# Remodelling a nanobody against a phage minor tail protein

The target is a minor tail protein, a structural component of a bacteriophage tail; the chain shown may be only one of its domains. The binder is a nanobody of 126 residues. Both are numbered sequentially along the chains below, not by an antibody scheme.

Target: MALDGGPQLHVRERVFLRVNVFSDTPDRAMSLARRVEAVLADGVDGDPVVFCRRSTGPDLLVDGARFDVYSLFELICRPVESE

Starting nanobody: QVQLVESGGGLVQPGGSLRLSCAASGSISDSKLMGWYRQAPGKQRELVAHIPSSGRTGYADSVKGRFTISRDNAKNTVYLQMNSLKPEDTAVYYCNEQAYYEIDGGLITISADNSWGQGTQVTVSS

This is the structural model for those sequences.
Amino acid sequence: MALDGGPQLHVRERVFLRVNVFSDTPDRAMSLARRVEAVLADGVDGDPVVFCRRSTGPDLLVDGARFDVYSLFELICRPVESE
Amino acid sequence: QVQLVESGGGLVQPGGSLRLSCAASGSISDSKLMGWYRQAPGKQRELVAHIPSSGRTGYADSVKGRFTISRDNAKNTVYLQMNSLKPEDTAVYYCNEQAYYEIDGGLITISADNSWGQGTQVTVSS
Repeated sequence: MALDGGPQLHVRERVFLRVNVFSDTPDRAMSLARRVEAVLADGVDGDPVVFCRRSTGPDLLVDGARFDVYSLFELICRPVESE
Repeated sequence: QVQLVESGGGLVQPGGSLRLSCAASGSISDSKLMGWYRQAPGKQRELVAHIPSSGRTGYADSVKGRFTISRDNAKNTVYLQMNSLKPEDTAVYYCNEQAYYEIDGGLITISADNSWGQGTQVTVSS
């Protein structure tokens, strides 16, 4: 009885994406930040992105007269393979 | 992958000036928002200034009127001219590159938060 070697382990890559949205109004900044999140979530189709969640935010920050909505997304991706 | 190397830091007295440089190994001309960030001991990293490929610079309130960001796309280099330096400006300064998009009057920047370089130390001490 011949058994194969141990299981093949696929190493997934974990990537964090920092996304900042700057605008002169807080509503526009937050609206754009939510649209970015929706686009990222919609792109989770298993190739190459198998997982996406927001790990931080969306946080509305005020820096002078500028509004900044910060989000941090954790993505788990299939590794890029050579042929 | 673009490699960025910061330089130009040093020790300076209050009221002094320094010019930081950020040399990029690849093109920074199209759809790249270049920025300077700083991190003081015990503080979070904060945006200091940014400059898109074609347009308006942005500055943190604490540096407006004292710092000027500029870029030379032909040399793939970004500069930060720092005048009227204060002890509060003491920090490690990092250059960063982000993709950016302008949509509905907003500016969206995206970067992978995998690592930062060593940066360049600026110390303002009397």

Every statement about binding here is inferred from predicted structures; nothing was measured.

## The site

The modelled site centres on a target strand from Phe16 to Ser23. Beside it lie helix residues Arg28, Leu32, Arg35 and Val36, and a further patch around Asp63 to Arg66. The surface is mostly greasy, with several arginines set into it.

The nanobody meets the strand chiefly through CDR3. Its Leu107, Thr109, Ser111 and Asp113 form backbone-to-backbone hydrogen bonds with target Phe22, Asn20, Arg18 and Phe16 in turn. Between them, Ile108 packs against Val21 and Val36, and Ile110 against Val19. Asp104 forms a salt bridge with Arg35, and Asp113 one with Arg18. Leu47 in the framework and His50 in CDR2 both rest on Phe22.

Each step below is compared with the parent sequence, the best design so far. A change is carried forward only when the prediction improves.

## Step 1: Gly106→Val + Thr109→Asp + Ser111→Thr

If Gly106→Val + Thr109→Asp + Ser111→Thr were made, binding of this nanobody to the target would probably be compromised. In the parent sequence, Gly106 lightly touches target Phe22, Ser23 and Leu32, while Thr109 and Ser111 bond to Asn20 and Arg18. The altered design has no reliably predicted placement, so its new contacts cannot be read. One plausible problem is the negative charge that Asp109 brings into a largely greasy stretch, but the three changes cannot be separated. The parent sequence stays as it was.

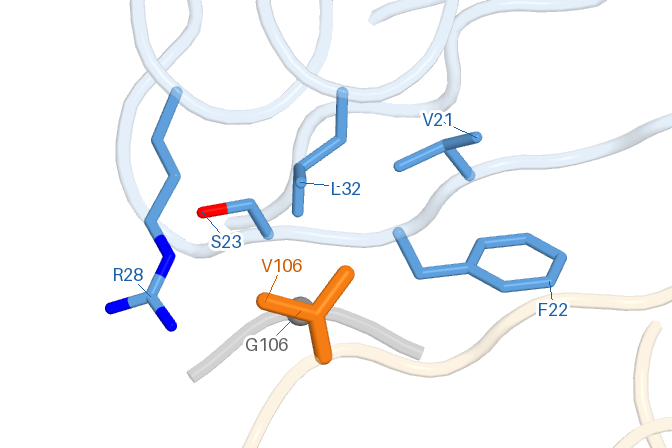
Gly106→Val in CDR3, with the old side chain in gray, the new one in orange and target residues Val21, Phe22, Ser23, Arg28 and Leu32 in blue. Only one of the repeated predictions is pictured each time, with dashes for its possible hydrogen bonds; a bond that most other predictions lack is treated as absent in the text.

## Step 2: Ser31→Gly + Ser53→Gly + Ile103→Leu

Ser31→Gly + Ser53→Gly + Ile103→Leu is predicted to improve binding. Positions 31 in CDR1 and 53 in CDR2 have no lasting contact with the target before or after. In CDR3, Ile103 only grazes target Leu32 and Arg35, whereas Leu103 packs firmly against Leu32. That greasy pairing may help, though the two glycines could also contribute. All three changes are carried forward.

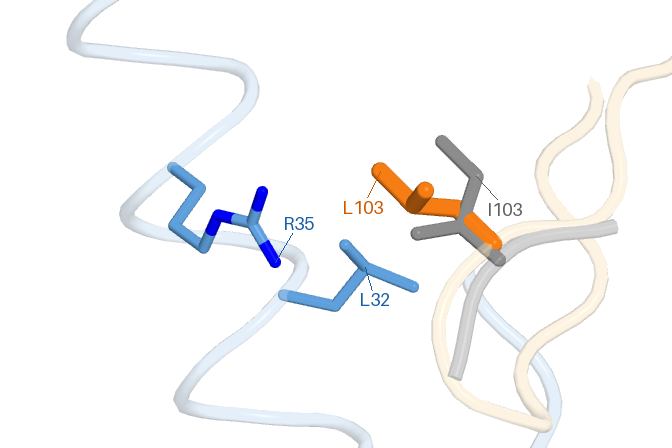
Ile103→Leu in CDR3, beside target residues Leu32 and Arg35.

## Step 3: Ile108→Val + Thr109→Gln + Ala112→Lys

The model says Ile108→Val + Thr109→Gln + Ala112→Lys greatly weakens the interface with the target. Ile108 had packed on target Val21 and Val36, Thr109 had bonded to the Asn20 backbone, and Ala112 had lightly touched Val15 through Arg18. No trustworthy placement emerges for the new side chains. Lys112 would put a positive charge near Arg18, which may repel it, but any of the three changes could be responsible. None is kept.

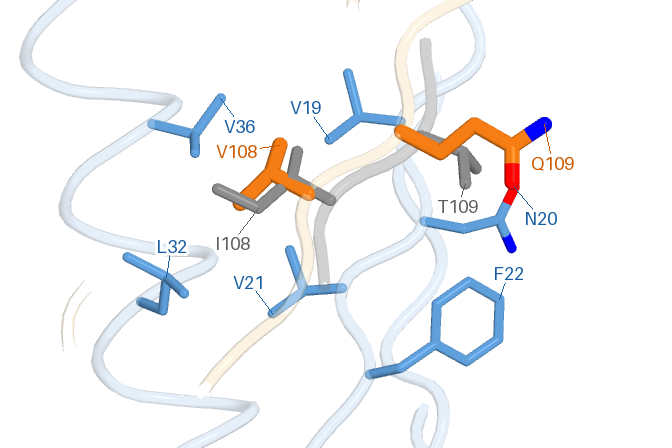
Ile108→Val and Thr109→Gln in CDR3, near target residues Val19, Asn20, Val21, Phe22, Leu32 and Val36.

## Step 4: Ser54→Asp + Gly58→Asp

If Ser54→Asp + Gly58→Asp were made, binding would probably be improved. Both residues are in CDR2 and neither had a steady contact. Asp54 still has none, but Asp58 forms a salt bridge with target Arg66, a natural match of opposite charges. Nearby, the nanobody's Asp61 gains a backbone hydrogen bond to target Asp63 and packs on it, despite the two like charges lying close. A salt bridge between the nanobody's Arg56 and target Asp24 is lost. The Arg66 pairing probably helps, although this step alone does not isolate it. Both changes join the parent sequence.

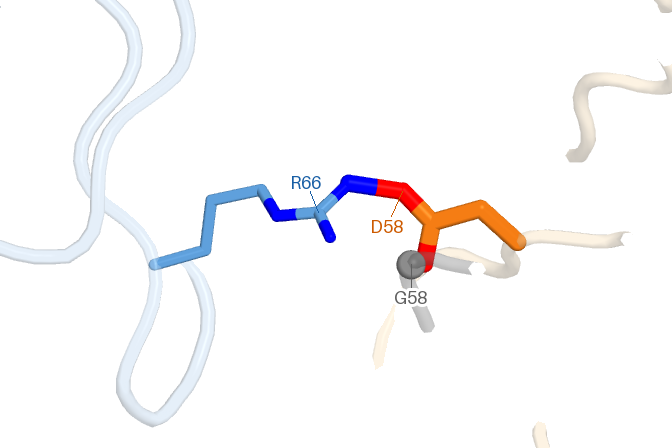
Gly58→Asp in CDR2, facing target residue Arg66.

## Step 5: Asp104→Glu + Leu107→Trp

Asp104→Glu + Leu107→Trp is predicted to weaken binding. Both residues are in CDR3. Asp104 had a backbone hydrogen bond to target Arg28 and a salt bridge with Arg35; Glu104 holds neither. Trp107 keeps Leu107's backbone bonding and packing at Phe22 and adds contact with Arg66, but the nanobody's Leu47 comes away from Phe22 and Asp61 loses its bond to Asp63. A new backbone bond from Gly105 to Ser23 does not make up the difference. Losing both Asp104 contacts is a likely contributor, with Trp107's share unresolved. The parent sequence is unchanged.

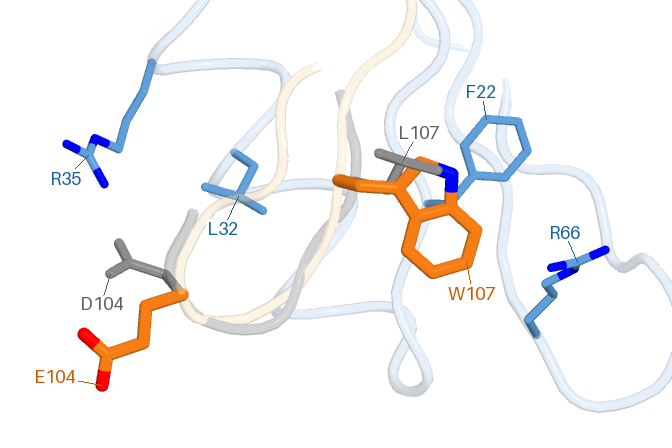
Asp104→Glu and Leu107→Trp in CDR3, with target residues Phe22, Leu32, Arg35 and Arg66.

## Step 6: Tyr59→Lys + Asp104→Val + Ile108→Ser

The model says Tyr59→Lys + Asp104→Val + Ile108→Ser severely weakens the interface with the target. Tyr59, in CDR2, had no steady contact, while the two CDR3 residues served Arg28 and Arg35 (Asp104) and Val21 and Val36 (Ile108). The complex is not predicted with confidence, so the replacements' contacts are unknown. Val104 cannot pair its side chain with an arginine's charge, and Ser108 is small and polar for a greasy pocket; either could plausibly hurt. The changes are dropped.

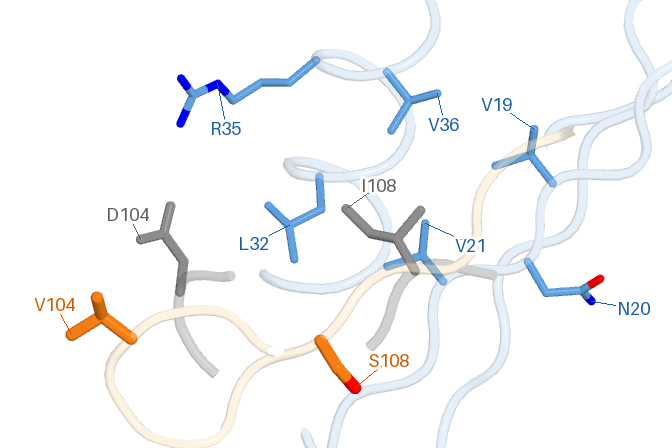
Asp104→Val and Ile108→Ser laid onto the earlier design's pose, near target residues Val19, Asn20, Val21, Leu32, Arg35 and Val36.

## Step 7: Tyr59→Leu + Gly105→Glu + Leu107→Thr

If Tyr59→Leu + Gly105→Glu + Leu107→Thr were made, binding would probably be badly compromised. Before the change, Gly105 brushes target Phe22, Ser23 and Arg28, and Leu107 both bonds to and packs on Phe22. Afterwards the prediction offers no dependable pose. Thr107 is smaller and more polar than leucine, so it may cover Phe22 less well, but the blame cannot be divided among the three. The parent sequence stands.

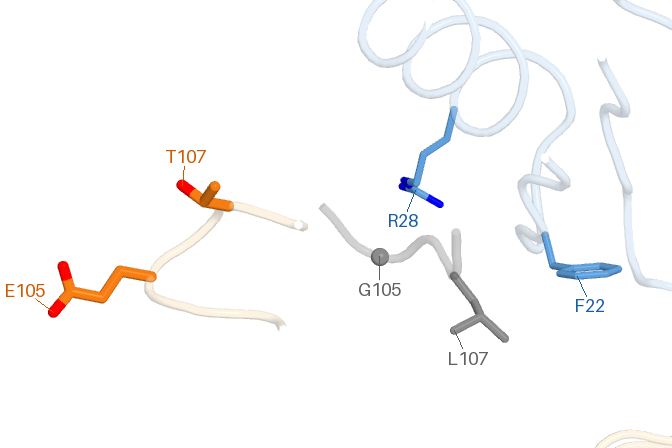
Gly105→Glu and Leu107→Thr laid onto the earlier design's pose, near target residues Phe22 and Arg28.

## Step 8: Gly105→Gln + Leu107→Tyr + Thr109→Ala

Gly105→Gln + Leu107→Tyr + Thr109→Ala is predicted to weaken binding by a wide margin. All three residues lie in the CDR3 stretch along the target strand. Here Thr109 packs on Phe22 as well as bonding to the Asn20 backbone, so it shares that phenylalanine with Leu107. The altered complex cannot be placed with confidence. Ala109 has less side chain to offer Phe22, a possible factor among three. Nothing is carried forward.

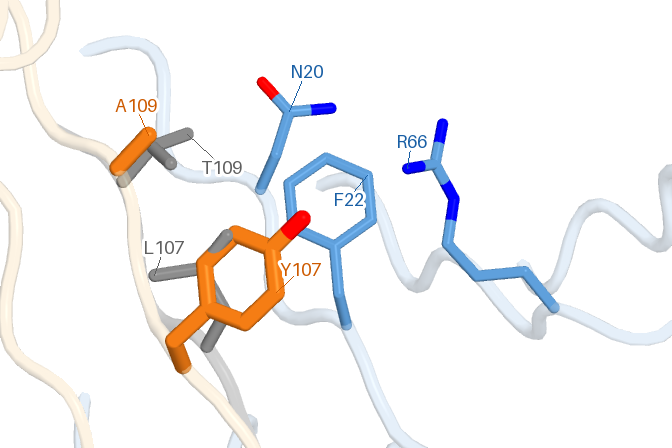
Leu107→Tyr and Thr109→Ala in CDR3, with target residues Asn20, Phe22 and Arg66.

## Step 9: Met34→Ile

The model says Met34→Ile strengthens the interface with the target. This CDR1 residue has no steady target contact in either form. Elsewhere, the nanobody's Asp61 shifts its side-chain hydrogen bond from the backbone of Gly64 to that of Ala65, and Asp113 begins to pack on Leu72. Any effect of residue 34 must be indirect, and the contacts do not show how it arises. Ile34 is carried forward.

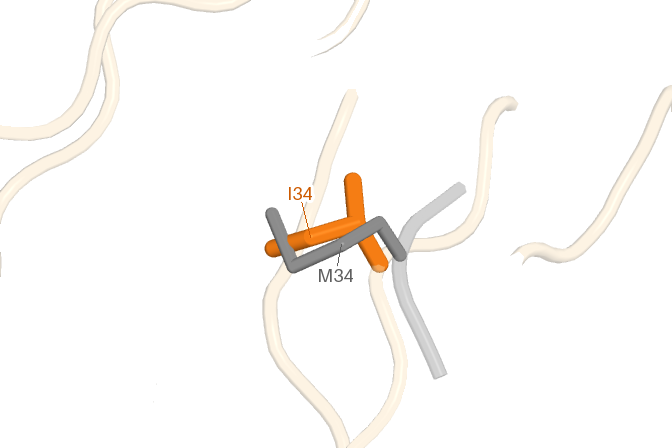
Met34→Ile in CDR1, where no target residue is close enough to be drawn.

## Step 10: Thr109→Ser

If Thr109→Ser were made, binding would probably be strongly compromised. Ser109 keeps the backbone bonding with target Asn20 but no longer packs on Phe22. The nanobody's His50 also leaves Phe22, Asp113 leaves Leu72 and Trp116 leaves Arg18. Serine lacks threonine's methyl group, and that small greasy loss probably matters here. With only one residue altered, the predicted drop belongs to position 109. Thr109 stays.

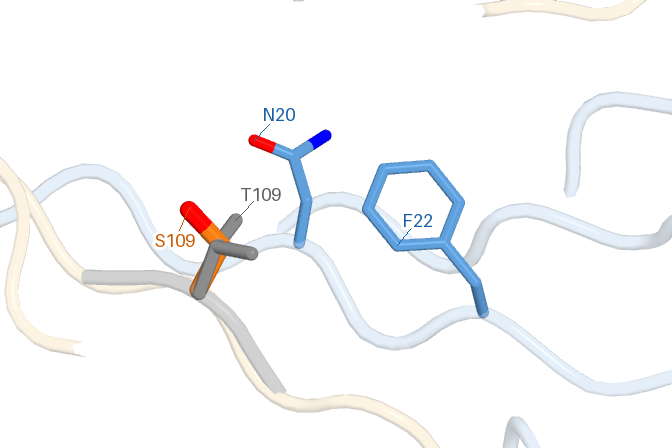
Thr109→Ser in CDR3, with target residues Asn20 and Phe22.

## Step 11: Asp58→Gly

Asp58→Gly is predicted to weaken binding greatly. It removes the CDR2 side chain that forms the salt bridge with target Arg66. Tyr59's backbone hydrogen bond to Arg66 disappears too, along with His50's packing on Phe22 and Trp116's on Arg18. The likely reason is that Arg66 loses its charged partner. This single change supports a real role for Asp58 in the model, and the parent sequence retains it.

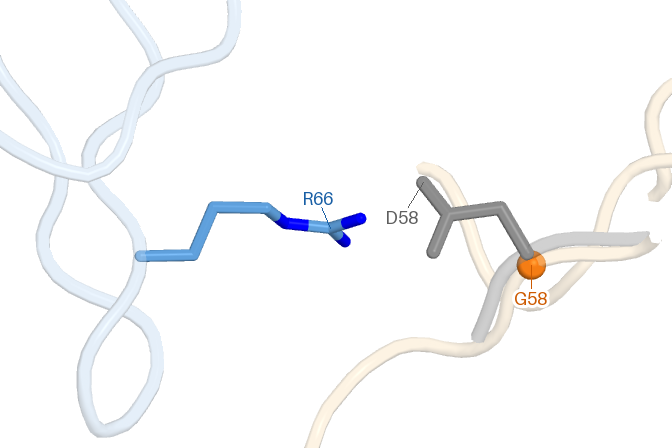
Asp58→Gly in CDR2, facing target residue Arg66.

## Step 12: Ile110→Tyr

The model says Ile110→Tyr weakens the interface with the target. Both side chains pack on target Leu17 and Val19 from CDR3. The only listed loss is a close approach between the nanobody's Arg45 and target Arg18, two like charges whose separation should not hurt. The contacts therefore leave the decline unexplained; tyrosine's greater bulk and polarity may suit this spot less well. Ile110 remains.

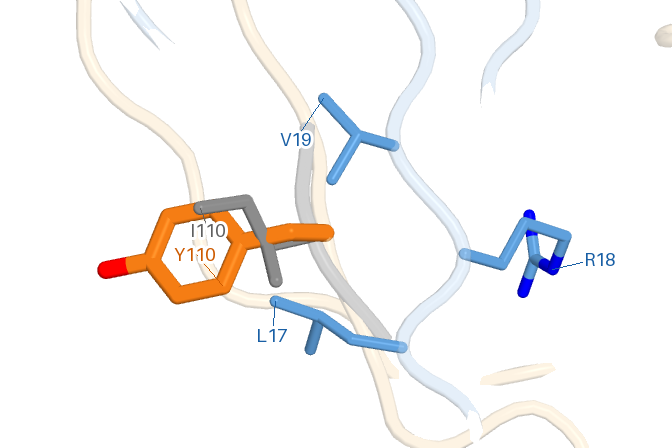
Ile110→Tyr in CDR3, with target residues Leu17, Arg18 and Val19.

## Step 13: Leu103→Pro

If Leu103→Pro were made, binding would probably be untouched. Pro103 still packs on target Leu32. Asp104 loses its salt bridge with Arg35, while Gly105 gains a backbone hydrogen bond to Ser23, and the two may roughly offset each other. With no predicted gain, Leu103 is retained.

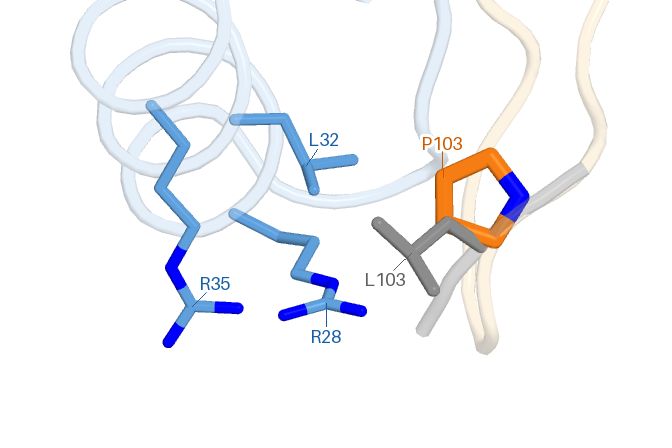
Leu103→Pro in CDR3, near target residues Arg28, Leu32 and Arg35.

## Step 14: Pro52→Phe

Pro52→Phe is predicted to improve binding. Neither proline nor phenylalanine at this CDR2 position has a steady contact with the target, and no other contact is seen to change. The interface offers no explanation for the gain, so it is best treated as an observation about the model. Phe52 enters the parent sequence.

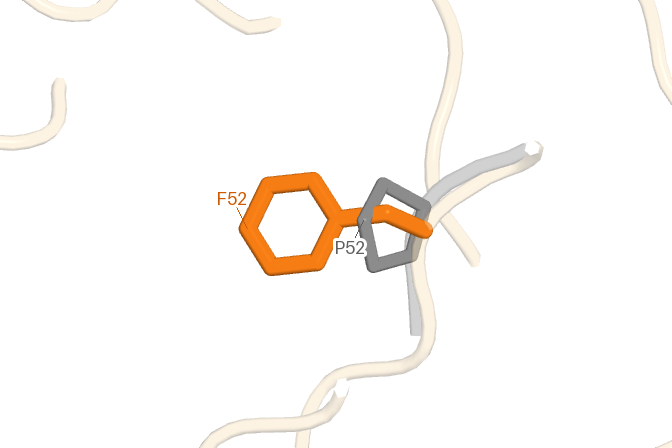
Pro52→Phe in CDR2, where no target residue is close enough to be drawn.

## Step 15: Tyr59→Ser + Ile108→Tyr + Asp113→Val

The model says Tyr59→Ser + Ile108→Tyr + Asp113→Val sharply weakens the interface with the target. Ser59 loses the backbone hydrogen bond to Arg66 and keeps only a light touch. Tyr108 still packs on Val21 and Val36 and adds Leu32. Val113 keeps its backbone bonding and packing at Phe16, but gives up the salt bridge with Arg18 and the contact with Leu72. Valine has no charge to offer Arg18, a likely part of the loss, though the changes came together. All three are set aside.

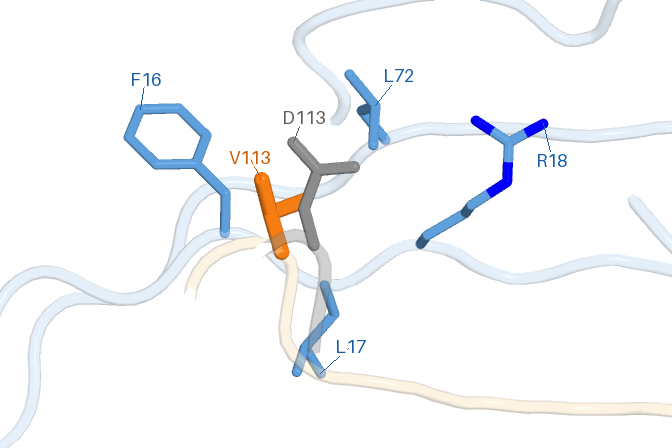
Asp113→Val in CDR3, with target residues Phe16, Leu17, Arg18 and Leu72.

## Step 16: Asp58→Asn + Tyr101→Leu + Ala112→Pro

If Asp58→Asn + Tyr101→Leu + Ala112→Pro were made, binding would probably be about the same. Asn58 replaces the salt bridge to target Arg66 with a hydrogen bond. Residue 101 has no steady contact in either form, and Pro112 grazes Phe16 and Leu17 just as Ala112 did. Asp61 stops packing on Arg66. A polar partner may be enough for Arg66, unless another change in the set masks a cost. The parent sequence is kept.

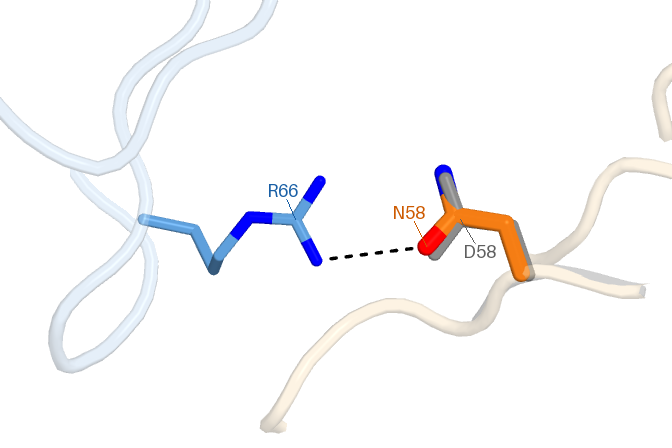
Asp58→Asn in CDR2, facing target residue Arg66.

## Step 17: Gly106→Tyr

Gly106→Tyr is predicted to weaken binding. The new side chain makes more contact than glycine did: it packs on target Ser23, Arg28 and Leu32, and hydrogen-bonds to Arg28. Yet Asp104 loses both its backbone bond to Arg28 and its salt bridge with Arg35. The bulky tyrosine probably gains its contacts at the expense of its neighbour's. Gly106 stays.

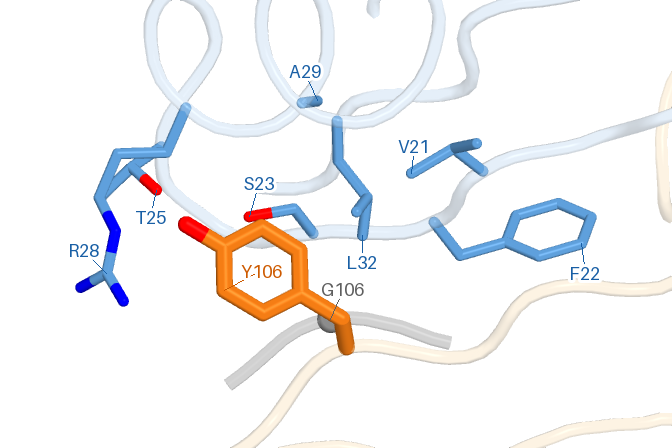
Gly106→Tyr in CDR3, among target residues Val21, Phe22, Ser23, Thr25, Arg28, Ala29 and Leu32.

## Step 18: Ala112→Asp

The model says Ala112→Asp leaves the interface with the target essentially intact. Asp112 makes only light contact with Val15, Phe16 and Leu17, much as alanine did with the last two. The framework's Tyr37 loses its packing on Phe22, with no clear predicted cost. The change is not adopted.

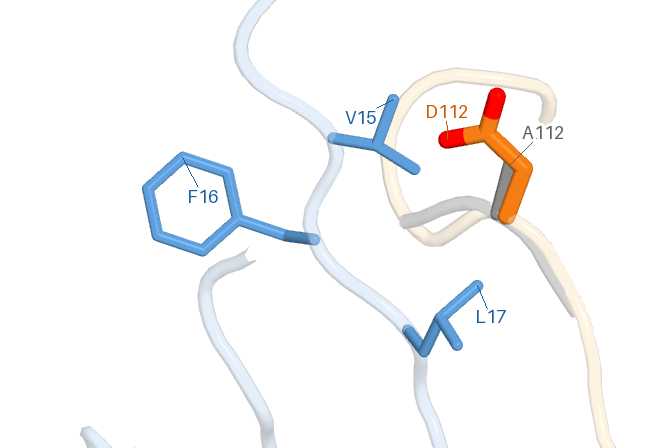
Ala112→Asp in CDR3, with target residues Val15, Phe16 and Leu17.

## The final design

The best design is the parent sequence after Step 14. It carries Ser31→Gly, Met34→Ile, Pro52→Phe, Ser53→Gly, Ser54→Asp, Gly58→Asp and Ile103→Leu, and is predicted to bind far better than the starting nanobody.

Final nanobody: QVQLVESGGGLVQPGGSLRLSCAASGSISDGKLIGWYRQAPGKQRELVAHIFGDGRTDYADSVKGRFTISRDNAKNTVYLQMNSLKPEDTAVYYCNEQAYYELDGGLITISADNSWGQGTQVTVSS

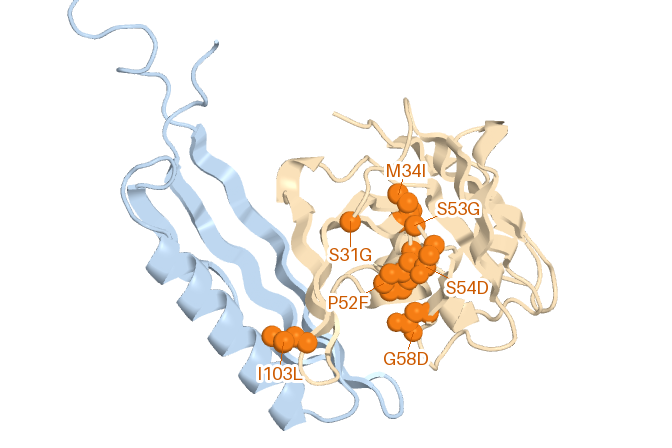
The whole final complex, with the target in pale blue, the binder in pale orange and the side chains that differ from the start as orange spheres.

## What this target wants from a binder

The predictions favor a CDR3 that runs along the target strand and keeps its backbone bonds to Phe16, Arg18, Asn20 and Phe22. Thr109 is the clearest requirement: even serine, changed alone, is predicted to cost a great deal, so the small methyl-bearing side chain against Phe22 seems worth keeping.

Greasy side chains suit the positions between those bonds. Ile110 is favored over tyrosine in a single change. Ile108 and Leu107 also look well matched to Val21, Val36 and Phe22, but their replacements were always tested in company, so that advice is less certain. At 103, leucine and proline both pack on Leu32 and fare alike.

The arginines call for acidic or polar partners. Asp58 answers Arg66, and losing that side chain to glycine is predicted to be very costly; asparagine may serve instead. Asp104, near Arg28 and Arg35, and Asp113, near Arg18, also appear valuable, though neither was replaced alone. Losing only Asp104's salt bridge was tolerated when Leu103 became proline.

Avoid bulk at Gly106, where added contacts came with the loss of Asp104's. Position 112 is more forgiving: aspartate is tolerated, and proline appeared in a neutral set, while lysine appeared only in a set that did badly. Finally, isoleucine at 34 and phenylalanine at 52 are favored without touching the target, so contacts alone do not account for everything the model prefers.